Client: How does an antibody hold a site that mixes small nonpolar side chains with polar and charged ones, spread over helices and a loop? The target is a DUF2732 family protein, and the binder is an antibody Fv, numbered sequentially along each chain.

Target: MTSNIELRNSANTKLTYARAIINTILNSAILDNEDIENTLEAALKLIEKANDNVAQINIEVPNA

Starting design: VH: QVQLKESGPGLVAPSQSLSITCTVSGLSLTEYNINWVRQPPGKGLEWLGMINTKGKTVYNSTLKSRLSISKDNSKSQIFLKMNSLQTIDDARYYCVRSDKYIPILDYWGQGTLVTVSA VL: QAVVTQESALTTSPGETVTLTCRSSTGAVTERDLANWVQEKPDHLFTGLIGATSIRIPGVPARFSGSLIGDKAALTITGAQTEDEAIYFCALLFKDELVFGGGTKLTVL

Folding the sequences together gives this model.
């Protein structure tokens, strides 16, 4: 069973990589449209997997 | 086990061309980019250029007219050619792996020393 | 024409925390500059430590961390060890070109 801390850390790691991929695209002059699409797809997959990690987090909802 | 090994001529006469081969193992050149970096004796590092997984290249703009980087994916080899060498080109030359999507310089070769000498 | 500037030398002691910095002549360093940190040990042994500002390369000890501090990229060694005595280079990305700083010689006494 994966803890909430492990799920959060895994999501943050994936989002850090996704941001790095996006920043690389923003700095590139040599990527053609196909390269940009494939690279954005890689970033999107990381974001989706980070969302999956977040979706598994168990949140206690206090009853007031 | 990821390894990169540079092989070069050692001595080059002034005004001649330099050719260095980087042979890699434990990685595919369709999955990783390869950079070339040099270090003159007693000095810091200078990035020379990169070849990406599709064979596209970027060069240090101050050296671009003298540089050519190419590769052979099936032989796991990357080639650096530099023209019109002078003594200012004395350096240890390294090939360096970087991630396909992000310029993270992770694995370095041991370097090969090139001396431009009469 | 960008220049990347690092401290020329720093001294620390085993167990201390030390921070190396990396400044850009073009302005504040941000995540878009994709800072790399590389360690050089004798003889000409180079090891990547950090890329994209804060991503630790697999196998690099956890005492090494990368961040942005103010307008600079930073490499922090938390609990320095004698084997950390080395030269540390940073590199920043300008367009598609990497530019290295002059390197910081770290002495651990």
């Amino acid at each position: 069973m994966t803890s909430n801390i492990e799920l959060r850390n895994s999501a943050n790691t994936k989002l850090t990589y996704a941001r790095a991929i996006i920043n690389t695209i923003l700095n590139s002059a040599i990527l053609d449209n196909e390269d940009i699409e494939n690279t954005l797809e890689a970033a999107l997959k990381l974001i989706e997997k980070a969302n999956d990690n977040v979706a598994q987090i168990n949140i206690e909802v206090p009853n007031a | 086990q990821v390894q990169l090994k540079e092989s070069g001529p050692g001595l080059v006469a002034p005004s001649q061309s330099l050719s260095i081969t980087c042979t890699v193992s434990g990685l595919s050149l369709t999955e990783y980019n390869i950079n070339w970096v040099r270090q003159p004796p007693g000095k810091g590092l200078e990035w020379l250029g990169m070849i990406n997984t599709k064979g596209k290249t970027v060069y240090n703009s101050t050296l671009k007219s003298r540089l050519s980087i190419s590769k052979d994916n099936s032989k796991s080899q990357i080639f650096l050619k530099m023209n019109s060498l002078q003594t200012i080109d004395d350096a240890r030359y390294y090939c360096v792996r970087s991630d396909k999507y992000i310029p993270i310089l992770d694995y370095w070769g041991q370097g090969t020393l090139v001396t431009v000498s009469a | 024409q960008a220049v990347v500037t690092q401290e020329s030398a720093l001294t620390t002691s085993p167990g201390e925390t030390v921070t190396l910095t990396c400044r850009s002549s073009t302005g504040a360093v941000t995540e878009r500059d994709l800072a790399n940190w590389v360690q050089e040990k004798p003889d000409h042994l180079f090891t990547g430590l950090i890329g994209a500002t804060s991503i630790r390369i697999p196998g690099v000890p956890a005492r090494f961390s990368g961040s942005l501090i103010g307008d600079k990229a930073a490499l922090t060694i938390t609990g320095a060890q004698t084997e950390d005595e080395a030269i540390y280079f940073c590199a920043l990305l300008f367009k598609d070109e990497l530019v290295f700083g002059g390197g910081t010689k770290l002495t651990v006494l």

Consultant: It has to cover the nonpolar surface while finding partners for any polar groups it buries. All the structures and outcomes here are computed, inferred from a model of the complex rather than measured.

Client: What does light-chain K95N do?

Consultant: The calculation is essentially indifferent, so the start remains the running best. Lysine and asparagine alike only graze target N27, leaving little to gain or lose.

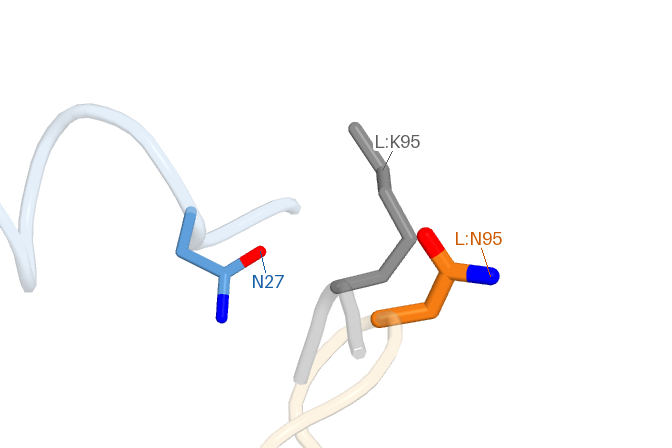
Light-chain K95N beside target N27, with the old side chain gray, the new one orange and target residues blue. In every panel, a dashed line is a polar contact in that particular model; the text follows the consensus of the predictions, so the two can differ.

Client: And heavy-chain Y101R with light-chain S54D/I55F?

Consultant: That mutant is a predicted loss. Arginine keeps tyrosine's contacts with target I21, T39 and A42, but the backbone hydrogen bond to target T24 goes. Light-chain D54 gains a salt bridge to target R19, and F55 still covers target T16 and Y17. A charge on a largely nonpolar patch may be costly, though no substitution is isolated.

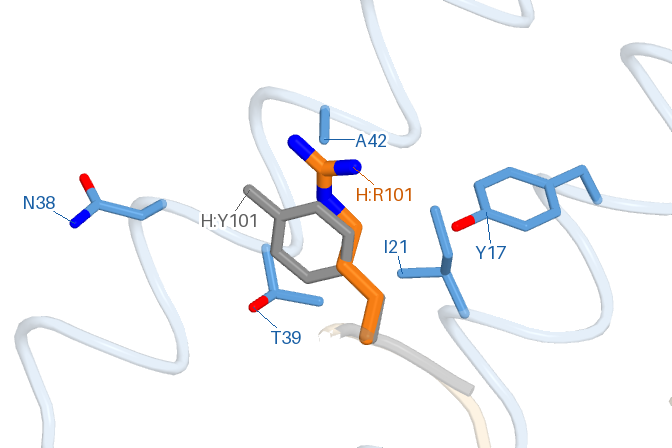
Heavy-chain Y101R near target I21, T39 and A42.

Client: Heavy-chain I102M with light-chain D96E?

Consultant: The pair is disfavored. Methionine meets target A20 and I21 as isoleucine does. The longer glutamate reaches more of the target's loop backbone but gives up the hydrogen bond to S28, and heavy-chain K56 loses its salt bridge to target D35. Either substitution could be responsible.

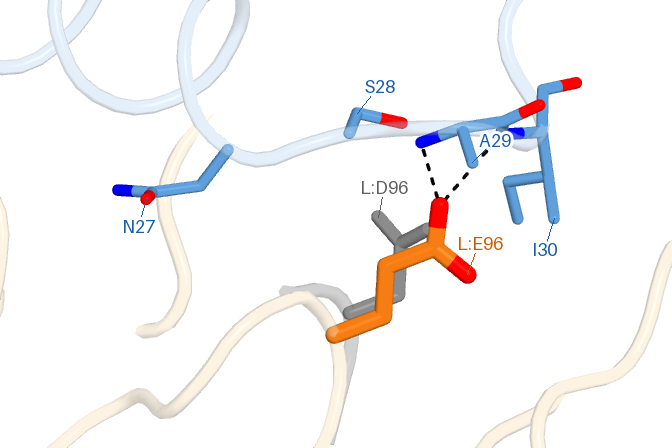
Light-chain D96E beside target S28, A29 and I30.

Client: What about light-chain L93H/D96H?

Consultant: The calculation disfavors it. H93 hardly reaches target N27, which leucine rests against. H96 makes just a backbone hydrogen bond to N27, abandoning aspartate's contacts with target S28, A29 and I30. The rings probably fit this loop poorly.

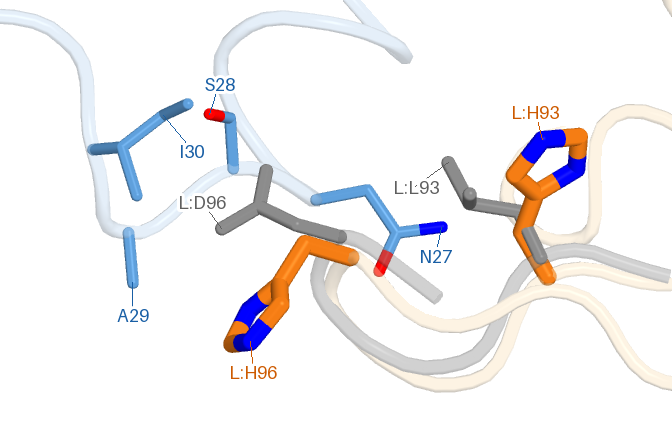
Light-chain L93H/D96H near target N27, S28, A29 and I30.

Client: Light-chain E31V?

Consultant: A predicted loss. Glutamate forms a salt bridge with target R19, whereas the short, nonpolar valine only brushes target N23.

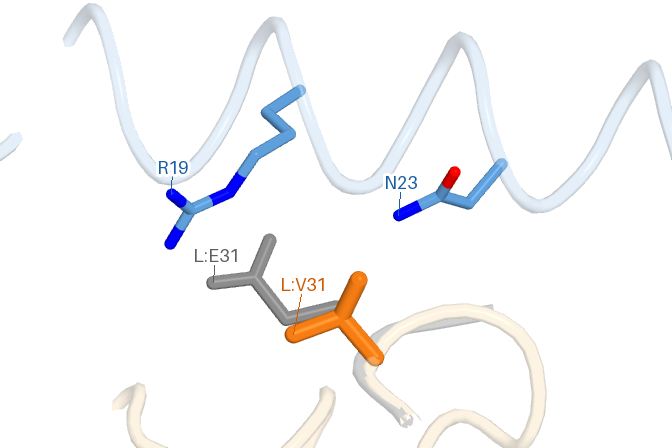
Light-chain E31V near target R19 and N23.

Client: And light-chain E31Q?

Consultant: It comes out about level, and E31 stays. The salt bridge disappears here too, but glutamine still lies against target R19. Set beside valine, this suggests that reaching R19 with a long polar side chain matters more than charge.

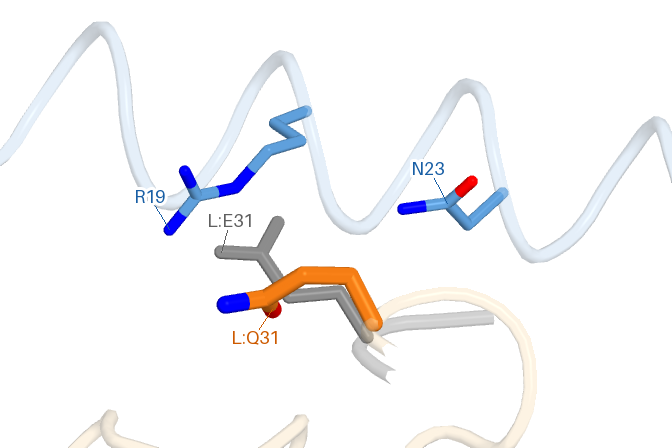
Light-chain E31Q near target R19 and N23.

Client: How does heavy-chain I102W fare?

Consultant: It is disfavored. Tryptophan adds target Y17 to isoleucine's contacts with A20 and I21, but heavy-chain P103 and light-chain L34 both lose target T24, and L34 also loses A20. The bulky ring seems to push its neighbors off the helix.

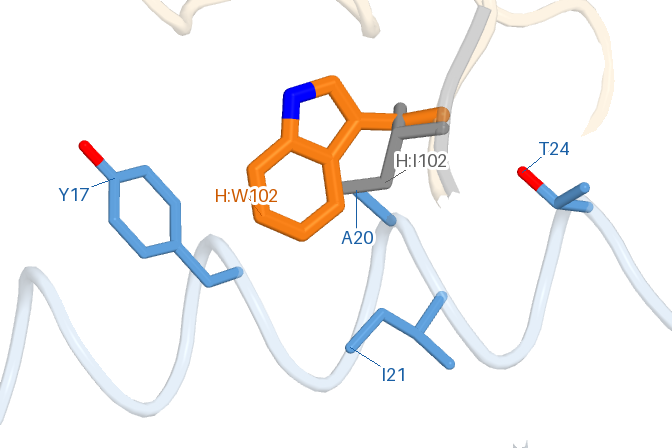
Heavy-chain I102W among target Y17, A20, I21 and T24.

Client: Light-chain L34Q/A52L?

Consultant: The prediction is a loss. L52 reaches target T16, Y17 and A20, far more than alanine does, but Q34 retains little of leucine's fit against target A20, N23 and T24. Light-chain R32 also lets go of target L26 and N27. The new contacts apparently fail to repay the old.

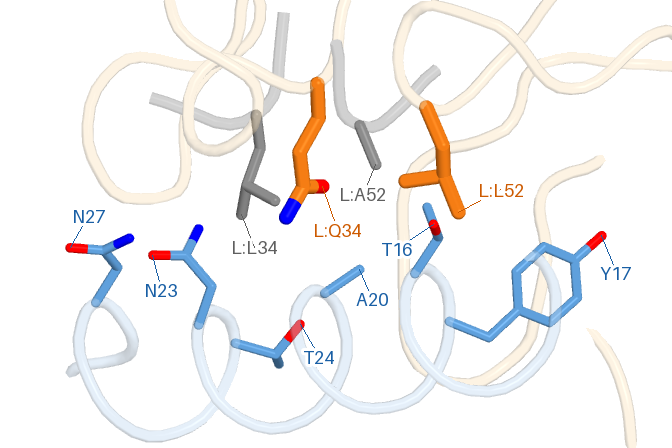
Light-chain L34Q/A52L near target T16, Y17, A20, N23 and T24.

Client: Light-chain R32I/S54T/I55M?

Consultant: This is a predicted gain and becomes the running best. I32 keeps arginine's contact with target L26 and the backbone hydrogen bond to N27, and now nestles against N27 too. T54 remains peripheral, and M55 still covers target T16 and Y17. Heavy-chain D99 and I102 also engage Y17, D99 through a hydrogen bond. A nonpolar neighbor plausibly suits L26, but the three substitutions share the credit.

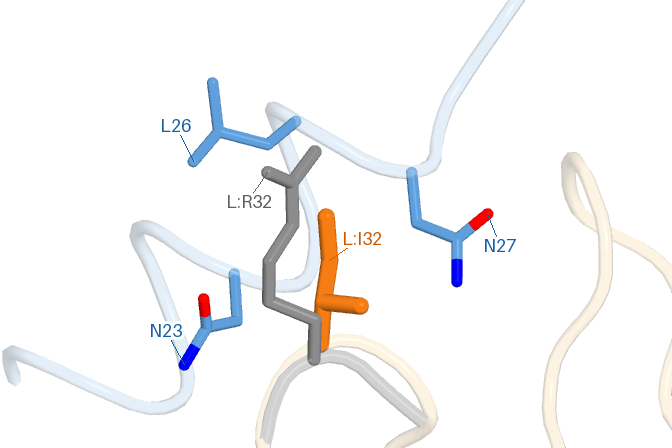
Light-chain R32I beside target N23, L26 and N27.

Client: Heavy-chain I102V?

Consultant: The calculation favors it, and it joins the running best. Valine touches the same target Y17, A20 and I21, so the contacts don't explain the gain. Given the tryptophan result, a compact side chain may simply sit more easily here.

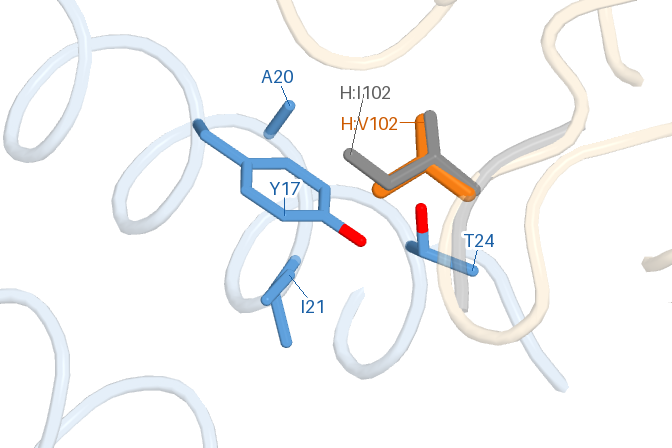
Heavy-chain I102V among target Y17, A20, I21 and T24.

Client: Heavy-chain D99G with light-chain E31Q/L34G?

Consultant: That gives a large predicted loss. G99 gives up the hydrogen bond and contact with target Y17, while G34 leaves target A20, N23 and T24. Q31 again trades the salt bridge for simple contact with target R19. Since that was neutral earlier, suspicion falls on the glycines, which strip away side chains and may loosen the loops.

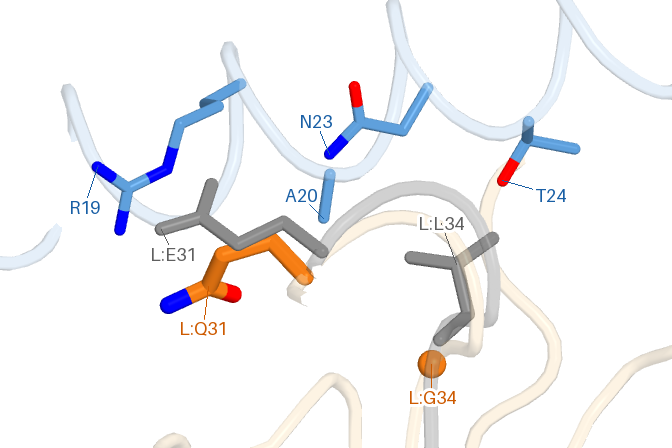
Light-chain E31Q/L34G near target R19, A20, N23 and T24.

Client: Heavy-chain K56I with light-chain F94L?

Consultant: It is strongly disfavored. Isoleucine cannot replace lysine's salt bridges to target D32 and D35. L94 loses phenylalanine's faint contact with target N27, and neighboring K95 loses a backbone hydrogen bond there. The missing charge is the likelier cause, though F94 may help shape its loop.

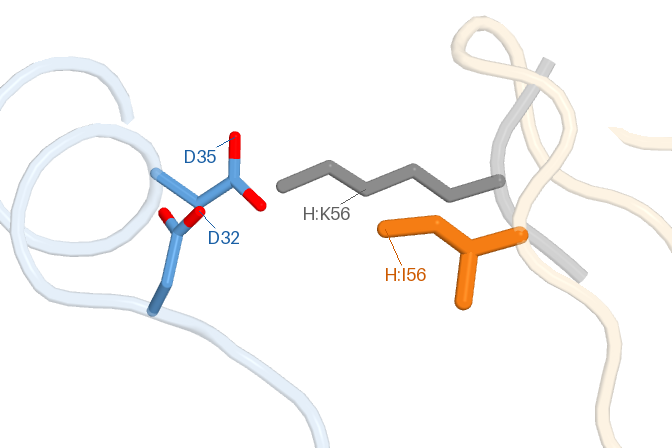
Heavy-chain K56I near target D32 and D35.

Client: What of heavy-chain K54R?

Consultant: There is no clear predicted change, so lysine stays. Arginine extends the salt bridging from target D35 to D32 and E34 as well. Perhaps a positive charge already suffices, and extra exposed pairings add little.

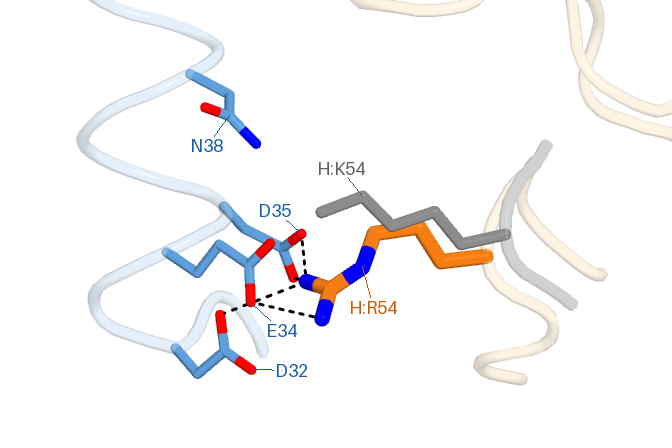
Heavy-chain K54R near target D32, E34 and D35.

Client: Heavy-chain V58P with light-chain L93V?

Consultant: The pair is favored and becomes the running best. Proline keeps valine's contact with target I30, and heavy-chain K56 gains a hydrogen bond to the I30 backbone. V93 retains the backbone hydrogen bond to target N27 but no longer rests against it. Proline may steady the binder's loop, though the two effects cannot be separated.

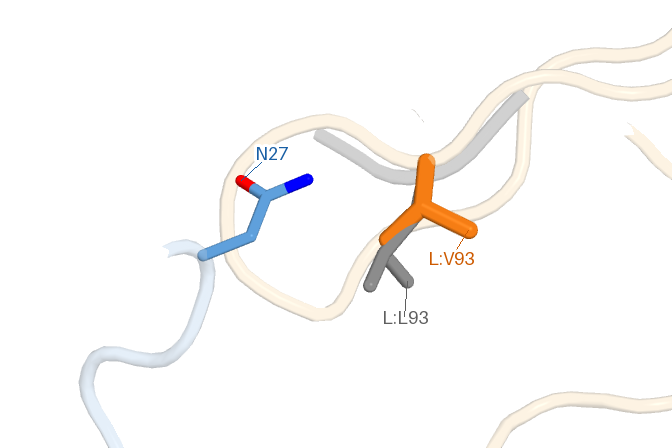
Light-chain L93V beside target N27.

Client: Light-chain L34V/M55F?

Consultant: The predicted loss is large. Valine scarcely reaches target T24 and drops leucine's contacts with A20 and N23. Phenylalanine meets target T13 in place of methionine's T16 and Y17. Both contact patches on this helix erode together.

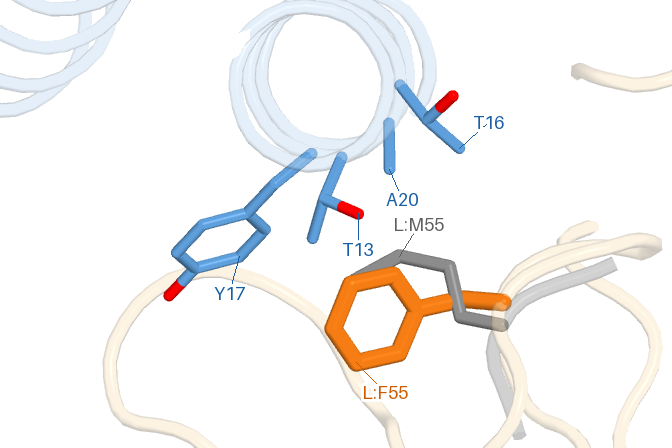
Light-chain M55F near target T13, T16, Y17 and A20.

Client: Heavy-chain K56R/V102A/P103V?

Consultant: The calculation disfavors this mutant. R56 preserves lysine's bonds to target I30, D32 and D35. A102 no longer reaches target Y17, and V103 swaps proline's snug contact with target T24 for a backbone hydrogen bond. Thinner coverage of the helix is a plausible cause.

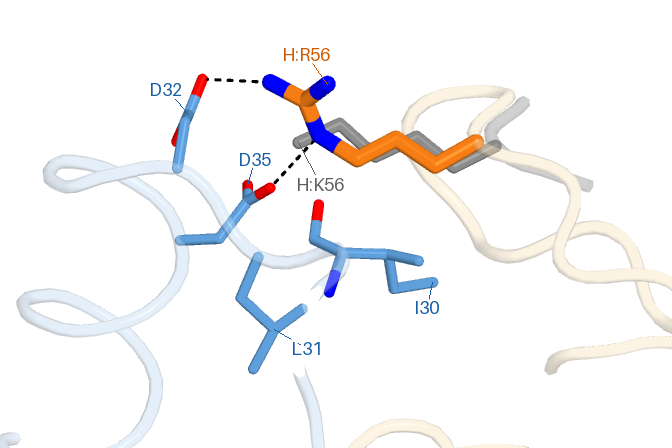
Heavy-chain K56R near target I30, D32 and D35.

Client: Which design is best overall?

Consultant: The one carrying heavy-chain V58P/I102V and light-chain R32I/S54T/I55M/L93V. It is a large predicted gain over the start, with a confidently modelled interface.

Final design: VH: QVQLKESGPGLVAPSQSLSITCTVSGLSLTEYNINWVRQPPGKGLEWLGMINTKGKTPYNSTLKSRLSISKDNSKSQIFLKMNSLQTIDDARYYCVRSDKYVPILDYWGQGTLVTVSA VL: QAVVTQESALTTSPGETVTLTCRSSTGAVTEIDLANWVQEKPDHLFTGLIGATTMRIPGVPARFSGSLIGDKAALTITGAQTEDEAIYFCALVFKDELVFGGGTKLTVL

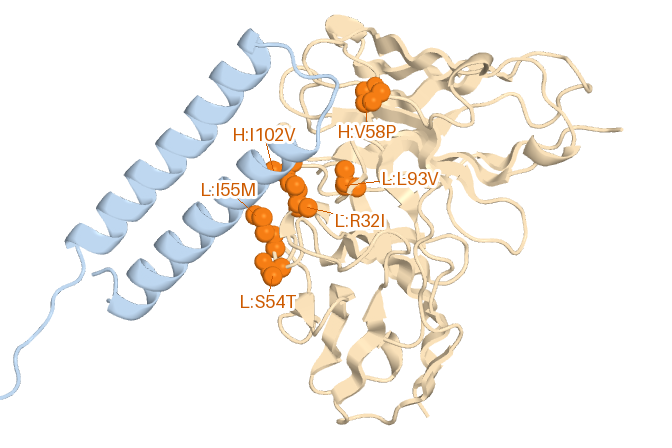
The whole final complex, with the target pale blue, the binder pale orange and side chains that differ from the start as orange spheres.

Client: So what does this target want from a binder?

Consultant: The predictions favor well-fitted, mostly nonpolar cover for the target's helical face. That means heavy-chain Y101 over I21, T39 and A42, a compact V102 against Y17, A20 and I21, and P103 on T24. From the light-chain side, L34 spans target A20, N23 and T24, M55 covers T16 and Y17, and I32 meets L26.

Around that core, they favor positive charges at heavy-chain 54 and 56 facing target D32 and D35, and a long polar residue at light-chain 31 facing target R19. Heavy-chain D99 hydrogen-bonds to target Y17, while light-chain D96 and heavy-chain P58 hold the target's loop around I30.

The calculation argues against great bulk at heavy-chain 102 and valine at light-chain 31. With less certainty, since these come only in combinations, it also disfavors replacing light-chain L34 or D96, or removing the charge at heavy-chain 56. Extra contacts alone do not ensure a predicted gain.